The target is a DUF1844 domain-containing protein from a Desulfobacteraceae bacterium.

Target sequence: MKKDTDGRENGAAKETARPPLPEVNFSSFIFSLSSTALFHLGEIADPQTGEKKQDLPLAKHSIDTLGMLREKTKGNLSREEEKFLESILTELRLRYVKLTK

Starting nanobody (VHH) binder, numbered sequentially along the chain: EVQLVESGGGLVQPGGSLRLSCAASGFTFSDYLMSWVRQAPGKGLEWVSYIFDLLNLINYADSVKGRFTISRDNSKNTLYLQMNSLRAEDTASYYCARSSLFSFGADVWGQGTLVTVSS

Predicted starting complex, target first:
Amino acid sequence: MKKDTDGRENGAAKETARPPLPEVNFSSFIFSLSSTALFHLGEIADPQTGEKKQDLPLAKHSIDTLGMLREKTKGNLSREEEKFLESILTELRLRYVKLTK
Amino acid sequence: EVQLVESGGGLVQPGGSLRLSCAASGFTFSDYLMSWVRQAPGKGLEWVSYIFDLLNLINYADSVKGRFTISRDNSKNTLYLQMNSLRAEDTASYYCARSSLFSFGADVWGQGTLVTVSS
């Protein structure tokens, strides 16, 4: 019973099984929409090219989608979900205004 | 090449502490939401904590609030989880995960590090 286990950082680490995907939940969905908005704001680099590009109309579209979700989910979110969505919208809108003003 | 490598797991008594580390390479670490996810034996995945610097967000599962602290050092490309007041139910494999930017869930994760909390 040699310990060893998996703790080895060497070897075929990339060949391990794919990580299980977490359950789909509201916060995970909102996060991925926010990263799309940040990408179009130029805050996140393209993972394949490493380049940052701005597309402000697409950023606004992504931010407005989050705004629509806030309205459609009003009264139906947990306290933590609501705070998460409000924080995200506040931060994204401030960044958008800074780039367009 | 994108990699995440966890370390710091082990055997610990109830009430003890451990600090997990996750060394990241091959991507712009600071752009990503990073998370700790755990899987107890025979159970499904449980998200433990998230940290996302670009929007100043940190969050914890209710089961660990007040006991665990997530942090990151972007200059060292390292994610941390300080685990205090450990309990038997914290026994699990702990995974460092990078959230996908454009789809749901994690797109890169490490091999996991085992934490066993036992008297």

All structures and binding effects described here were predicted by computation, not measured in the laboratory.

Introducing F52→T in CDR2 and L101→Q in CDR3 decreased the binder's predicted affinity, and the starting sequence remained the working design. Binder F52 had rested against target F31 and L38, while binder L101 had contacted target S35 and I44 and hydrogen-bonded to S35 through its backbone. The variant could not be placed reliably on the target. Both mutations made hydrophobic positions polar, a plausible cause, but their effects could not be separated.

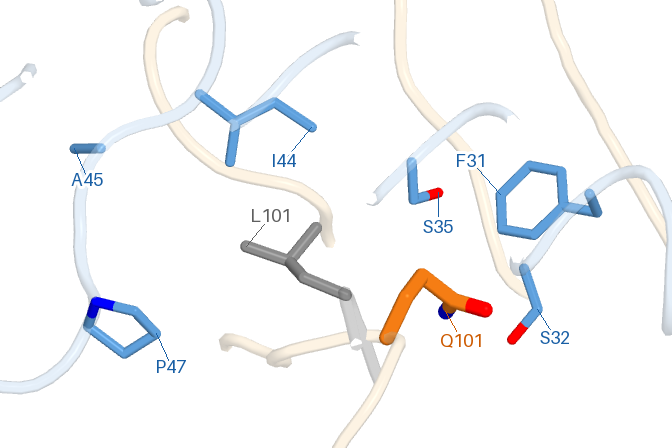
L101→Q near target F31, S35, I44 and P47, with the old side chain in gray, the new one in orange and target residues in blue. Dashes in these pictures mark polar contacts in a single prediction; the text goes by what most predictions agree on, which may be fewer bonds.

With L54→S in CDR2 and A106→G in CDR3, predicted binding was about the same as for the working design, and neither mutation was kept. Binder L54 had touched target L38 and I44 and made a backbone hydrogen bond to target R95; serine instead hydrogen-bonded to target E43. Glycine lost the alanine's faint contact with target L21. The binder shifted, and a new salt bridge from its D31 to target K52 may have offset lost packing against target F31 and I88.

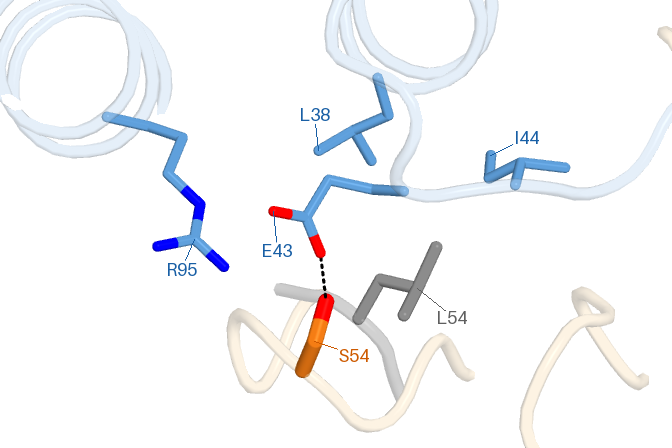
L54→S with target L38, E43, I44 and R95.

Put simply, F104→P in CDR3 was predicted to make the binder stick more tightly, and this variant became the working design. The phenylalanine had lain against target F29 and S32. Proline kept F29 and exchanged S32 for the hydrophobic V24. Its compact ring may have fitted this patch better, and its restricted backbone may have steadied the loop.

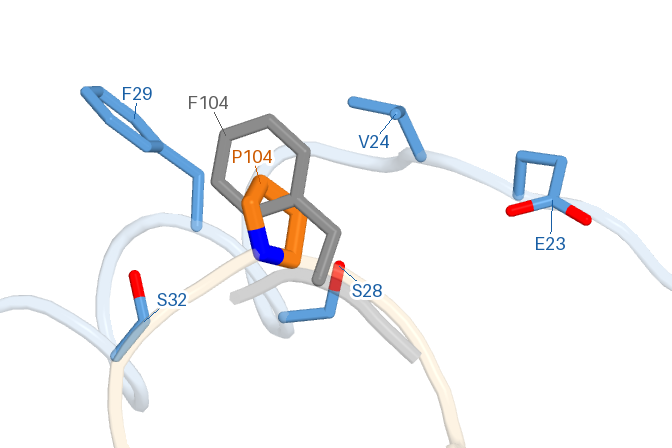
F104→P with target V24, S28, F29 and S32.

Introducing L55→Q in CDR2 together with P104→Y lowered predicted affinity, and both were discarded. Binder L55 had nestled among target L38, I88 and E91, whereas glutamine found no lasting partner. Tyrosine met target P22 in place of the proline's V24 and F29. The binder moved, and its F52 lost target F31. Either mutation could have been responsible, as each gave up hydrophobic contacts.

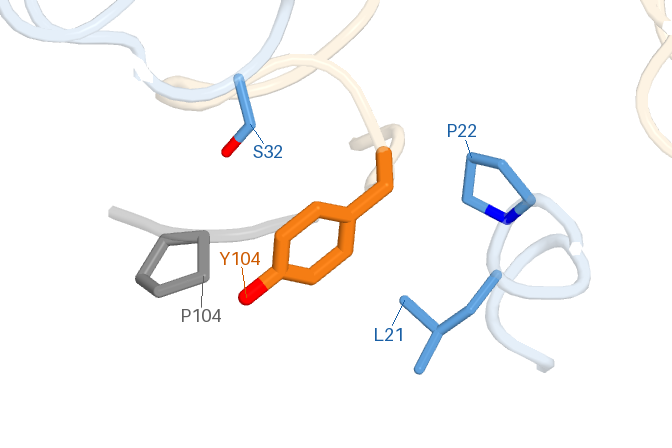
P104→Y with target L21, P22 and S32, the old binder superimposed on the new pose.

With A106→M in place, modelled binding was stronger than for the working design, and the mutation was carried forward. In that design the alanine had no persistent target contact, while the longer methionine just reached target P22. A little added nonpolar contact may have helped, although so light a touch did not fully explain the gain.

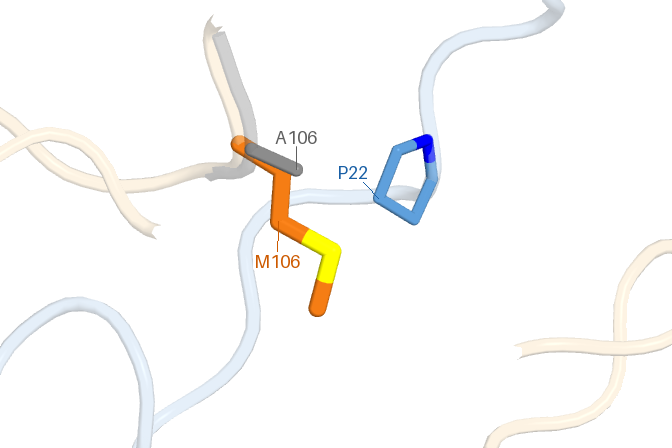
A106→M with target P22.

The CDR2 pair Y50→V and L54→Q was predicted to make the binder hold far less tightly and was rejected. Binder Y50 had leaned on target F84, which valine did not reach. Glutamine kept the backbone hydrogen bond to target R95 but traded target L38 and I44 for contact with target E43 and a hydrogen bond to its backbone. As the binder shifted, its L33 also lost F84. Since a polar residue at 54 had been tolerated earlier, uncovering F84 was a plausible cause, though neither mutation was tested alone.

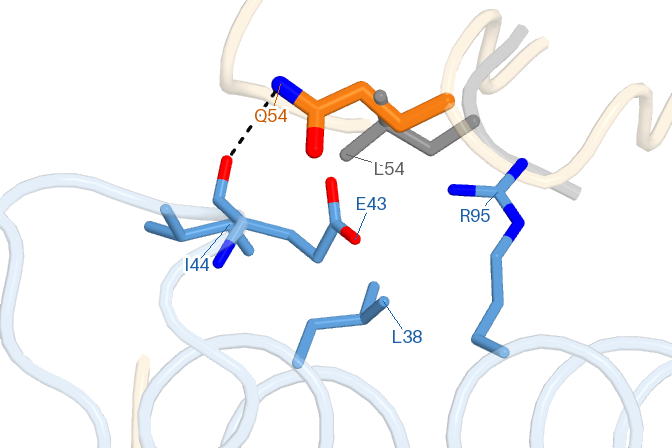
L54→Q with target L38, E43, I44 and R95.

Introducing D31→S in CDR1 and M106→P decreased computed affinity, so the working design stood. Serine preserved the contact with target I44 but lost the aspartate's hydrogen bond to the backbone of target A45. Proline sat more closely against target P22 than methionine had, yet the complex rearranged, separating binder L101 from target F31 and binder F102 from target S35. The missing bond or a constrained CDR3 could each have contributed.

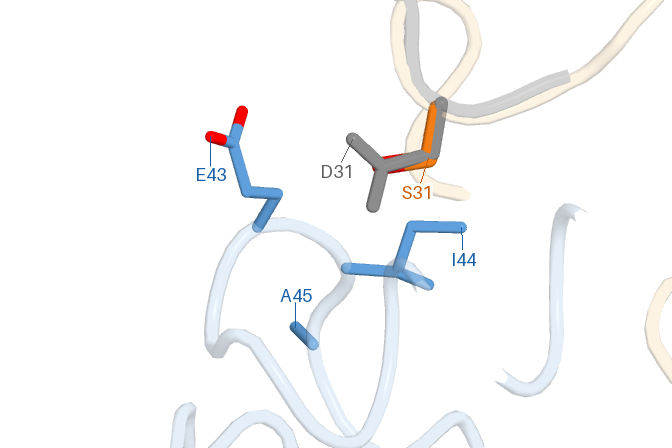
D31→S with target E43, I44 and A45.

With F102→T in CDR3, predicted binding was weaker than for the working design, which retained phenylalanine. The aromatic ring had covered target S35, T36, F39 and P47, whereas threonine only grazed target S32 and P47. The binder also moved, drawing its L54 away from target L38 and I44. In this background, apparently nothing made up for the lost packing.

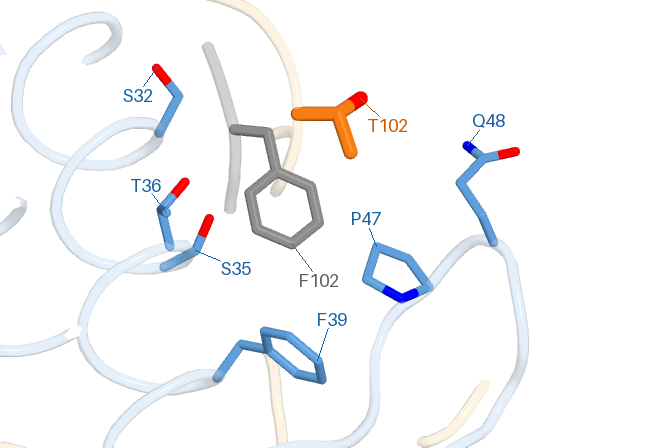
F102→T with target S32, S35, T36, F39 and P47.

S103→G in CDR3 was predicted to loosen the binder's hold and was not adopted. Both residues merely brushed target S32, so the local contacts did not explain the result. Glycine may have made the loop more flexible: the binder shifted, its F102 left target S35, and its N59 lost a hydrogen bond to target E80.

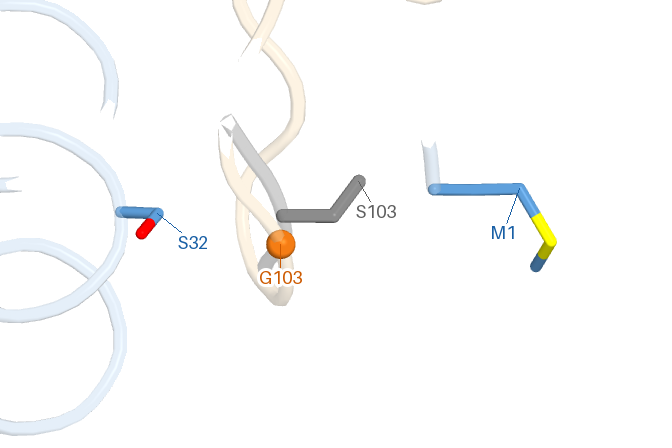
S103→G with target M1 and S32.

Introducing G105→Y in CDR3 left predicted affinity essentially unchanged, and the working design kept glycine. The glycine backbone had hydrogen-bonded to target S28; tyrosine instead lay against target P22. In the altered binding position, binder P104 gained a backbone-to-backbone hydrogen bond with target N25, while binder F102 lost target S35 and T36. Gains and losses appeared to cancel.

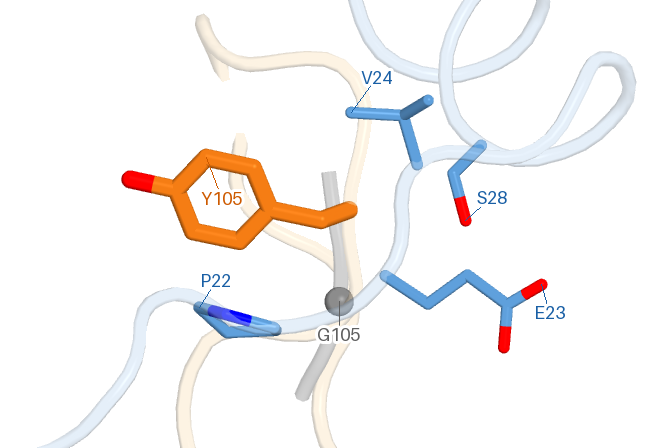
G105→Y with target P22, E23, V24 and S28.

With the reversion P104→F, modelled binding was weaker than for the working design, so proline stayed. Phenylalanine again contacted target F29 and S32 at the expense of V24. Binder S103 gained a backbone hydrogen bond to target S32, but binder N59 lost its bond to target E80. The result supported a preference for proline's compact, rigid ring here.

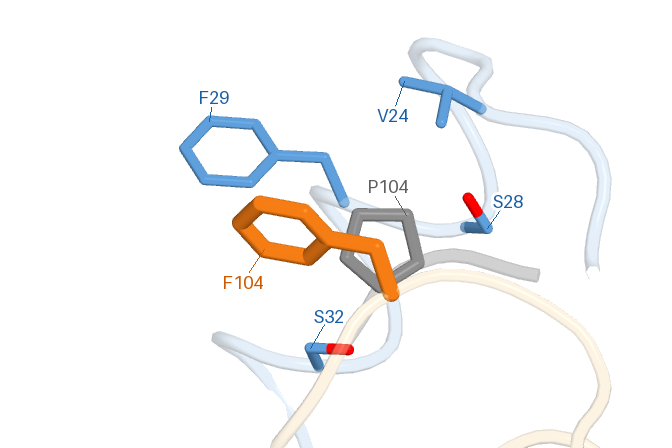
P104→F with target V24, S28, F29 and S32.

Put simply, L55→V was predicted to make the binder stick less tightly, and it was dropped. Leucine had spanned target L38, I88, E91 and R95, while valine reached only I88 and E91. The hydrogen bond from binder N59 to target E80 also disappeared. Valine is hydrophobic but shorter, suggesting that reach mattered at this position.

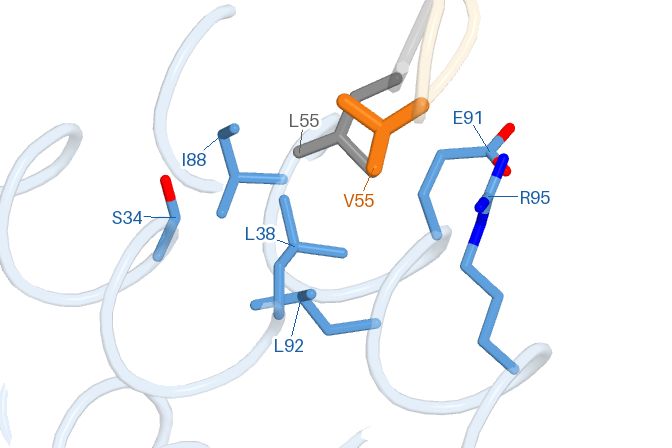
L55→V with target L38, I88, E91, L92 and R95.

Introducing F102→T and G105→Y together increased predicted affinity, and this variant became the working design. Threonine gave up the phenylalanine's broad contact and only skimmed target S32, while tyrosine replaced the hydrogen bond to target S28 with packing against target P22. The binder resettled: its P104 bonded to the backbone of target N25 and its framework D62 formed a salt bridge with target R79, although its L54 left target L38 and I44. Neither mutation had helped alone. One interpretation is that the smaller residue at 102 let the loop settle into the position favored by tyrosine.

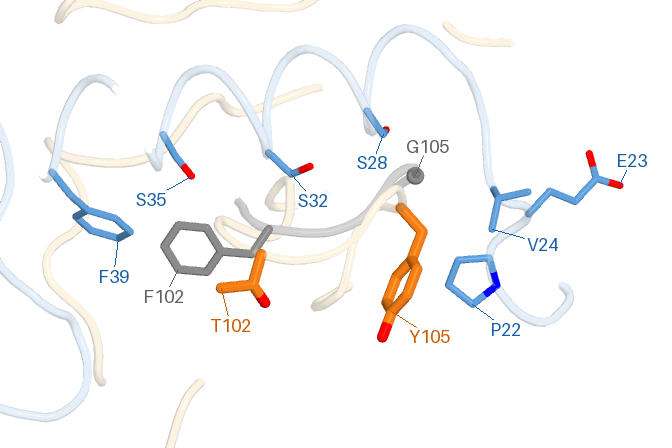
F102→T and G105→Y with target P22, V24, S28, S32, S35 and F39.

With F52→K in place, predicted binding was far weaker than for the working design, and the mutation was rejected. Phenylalanine had sat against target F31 and L38, and no dependable arrangement of the complex emerged with lysine. Burying a charge against these hydrophobic side chains would probably be costly, consistent with the earlier loss when threonine occupied this position in a double mutant.

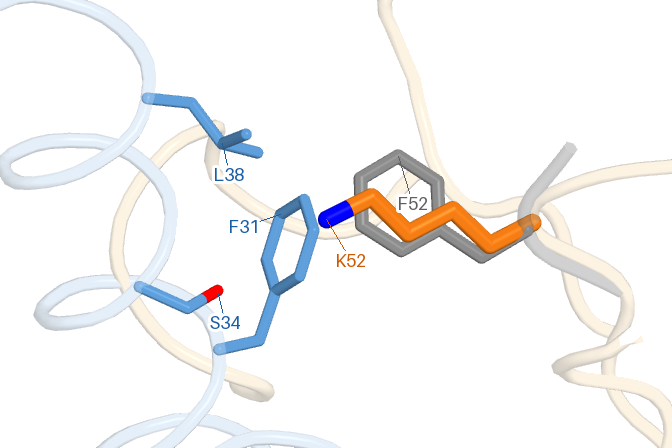
F52→K with target F31, S34 and L38, the variant superimposed on the earlier design's pose.

L55→Q, this time alone, was predicted to make the binder cling far less tightly and was discarded. In the working design, leucine lay among target L38, E91, L92 and R95; with glutamine, the binder's position became uncertain. A polar amide presumably suited neither the leucines nor the aliphatic stems of the charged residues. Together with the valine result, this suggested a need for both length and hydrophobicity.

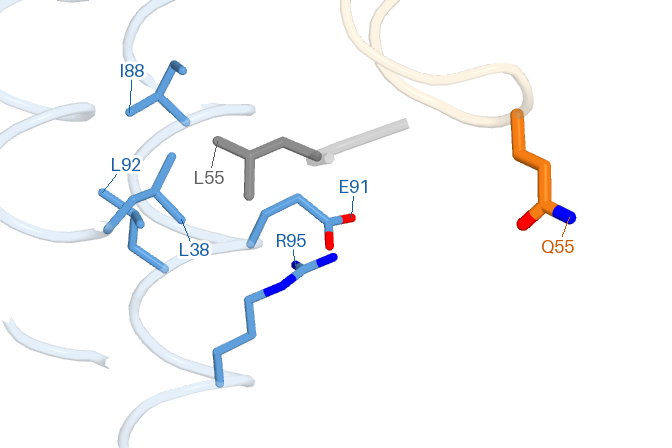
L55→Q with target L38, I88, E91, L92 and R95, the variant superimposed on the earlier design's pose.

Introducing Y105→K sharply decreased computed affinity, and tyrosine was retained. Lysine lost the contact with target P22 and made only glancing contact with target S28. Aromatic rings stack well against proline, an interaction that a flexible, charged chain probably could not replace.

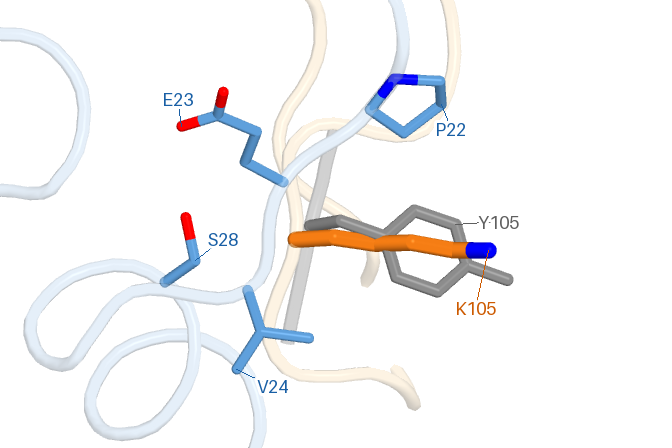
Y105→K with target P22, E23, V24 and S28.

With Y105→R, predicted binding was far weaker than for the working design, which again stood. Arginine likewise abandoned target P22 and scarcely reached target S28, and binder P104 lost its backbone hydrogen bond to target N25. The two basic residues thus appeared unable to stand in for tyrosine once position 102 was threonine.

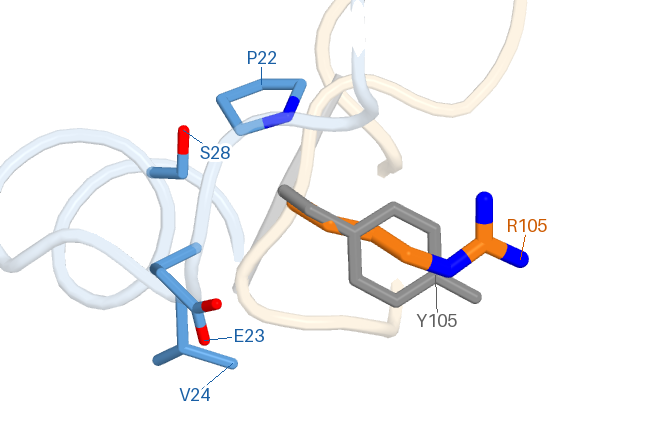
Y105→R with target P22, E23, V24 and S28.

The best design overall carried F102→T, F104→P, G105→Y and A106→M, all in CDR3. Its interface was modelled with confidence, and its predicted binding was far stronger than that of the starting nanobody.

Final sequence: EVQLVESGGGLVQPGGSLRLSCAASGFTFSDYLMSWVRQAPGKGLEWVSYIFDLLNLINYADSVKGRFTISRDNSKNTLYLQMNSLRAEDTASYYCARSSLTSPYMDVWGQGTLVTVSS

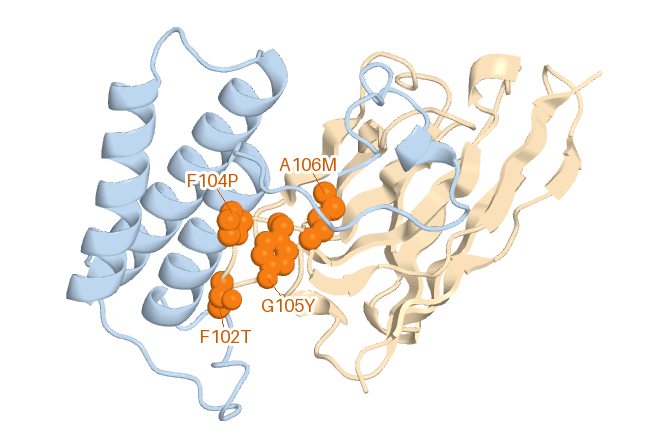
The whole final complex, with the target in pale blue, the binder in pale orange and side chains that differ from the start as orange spheres.

For this target, the predictions favor hydrophobic coverage of the helical surface formed by F31, L38, F84, I88 and L92. On the binder, the clearest preferences are for phenylalanine at 52, against target F31 and L38, and leucine at 55, reaching target L38 and L92. Binder L33, Y50, L57 and L101 complete this surface, though none was tested alone. Binder position 54 appears more tolerant, and the contacts it lost were not essential.

Toward the target's P22–F29 segment, the predictions favor a rigid proline at binder 104 against target V24 and F29, tyrosine at 105 against target P22, and methionine at 106. Tyrosine at 105 and the small threonine at 102 are favored only as a pair. The changes to avoid are charge at 52, a shorter or polar side chain at 55, glycine at 103, a bulky aromatic at 104, and lysine or arginine at 105.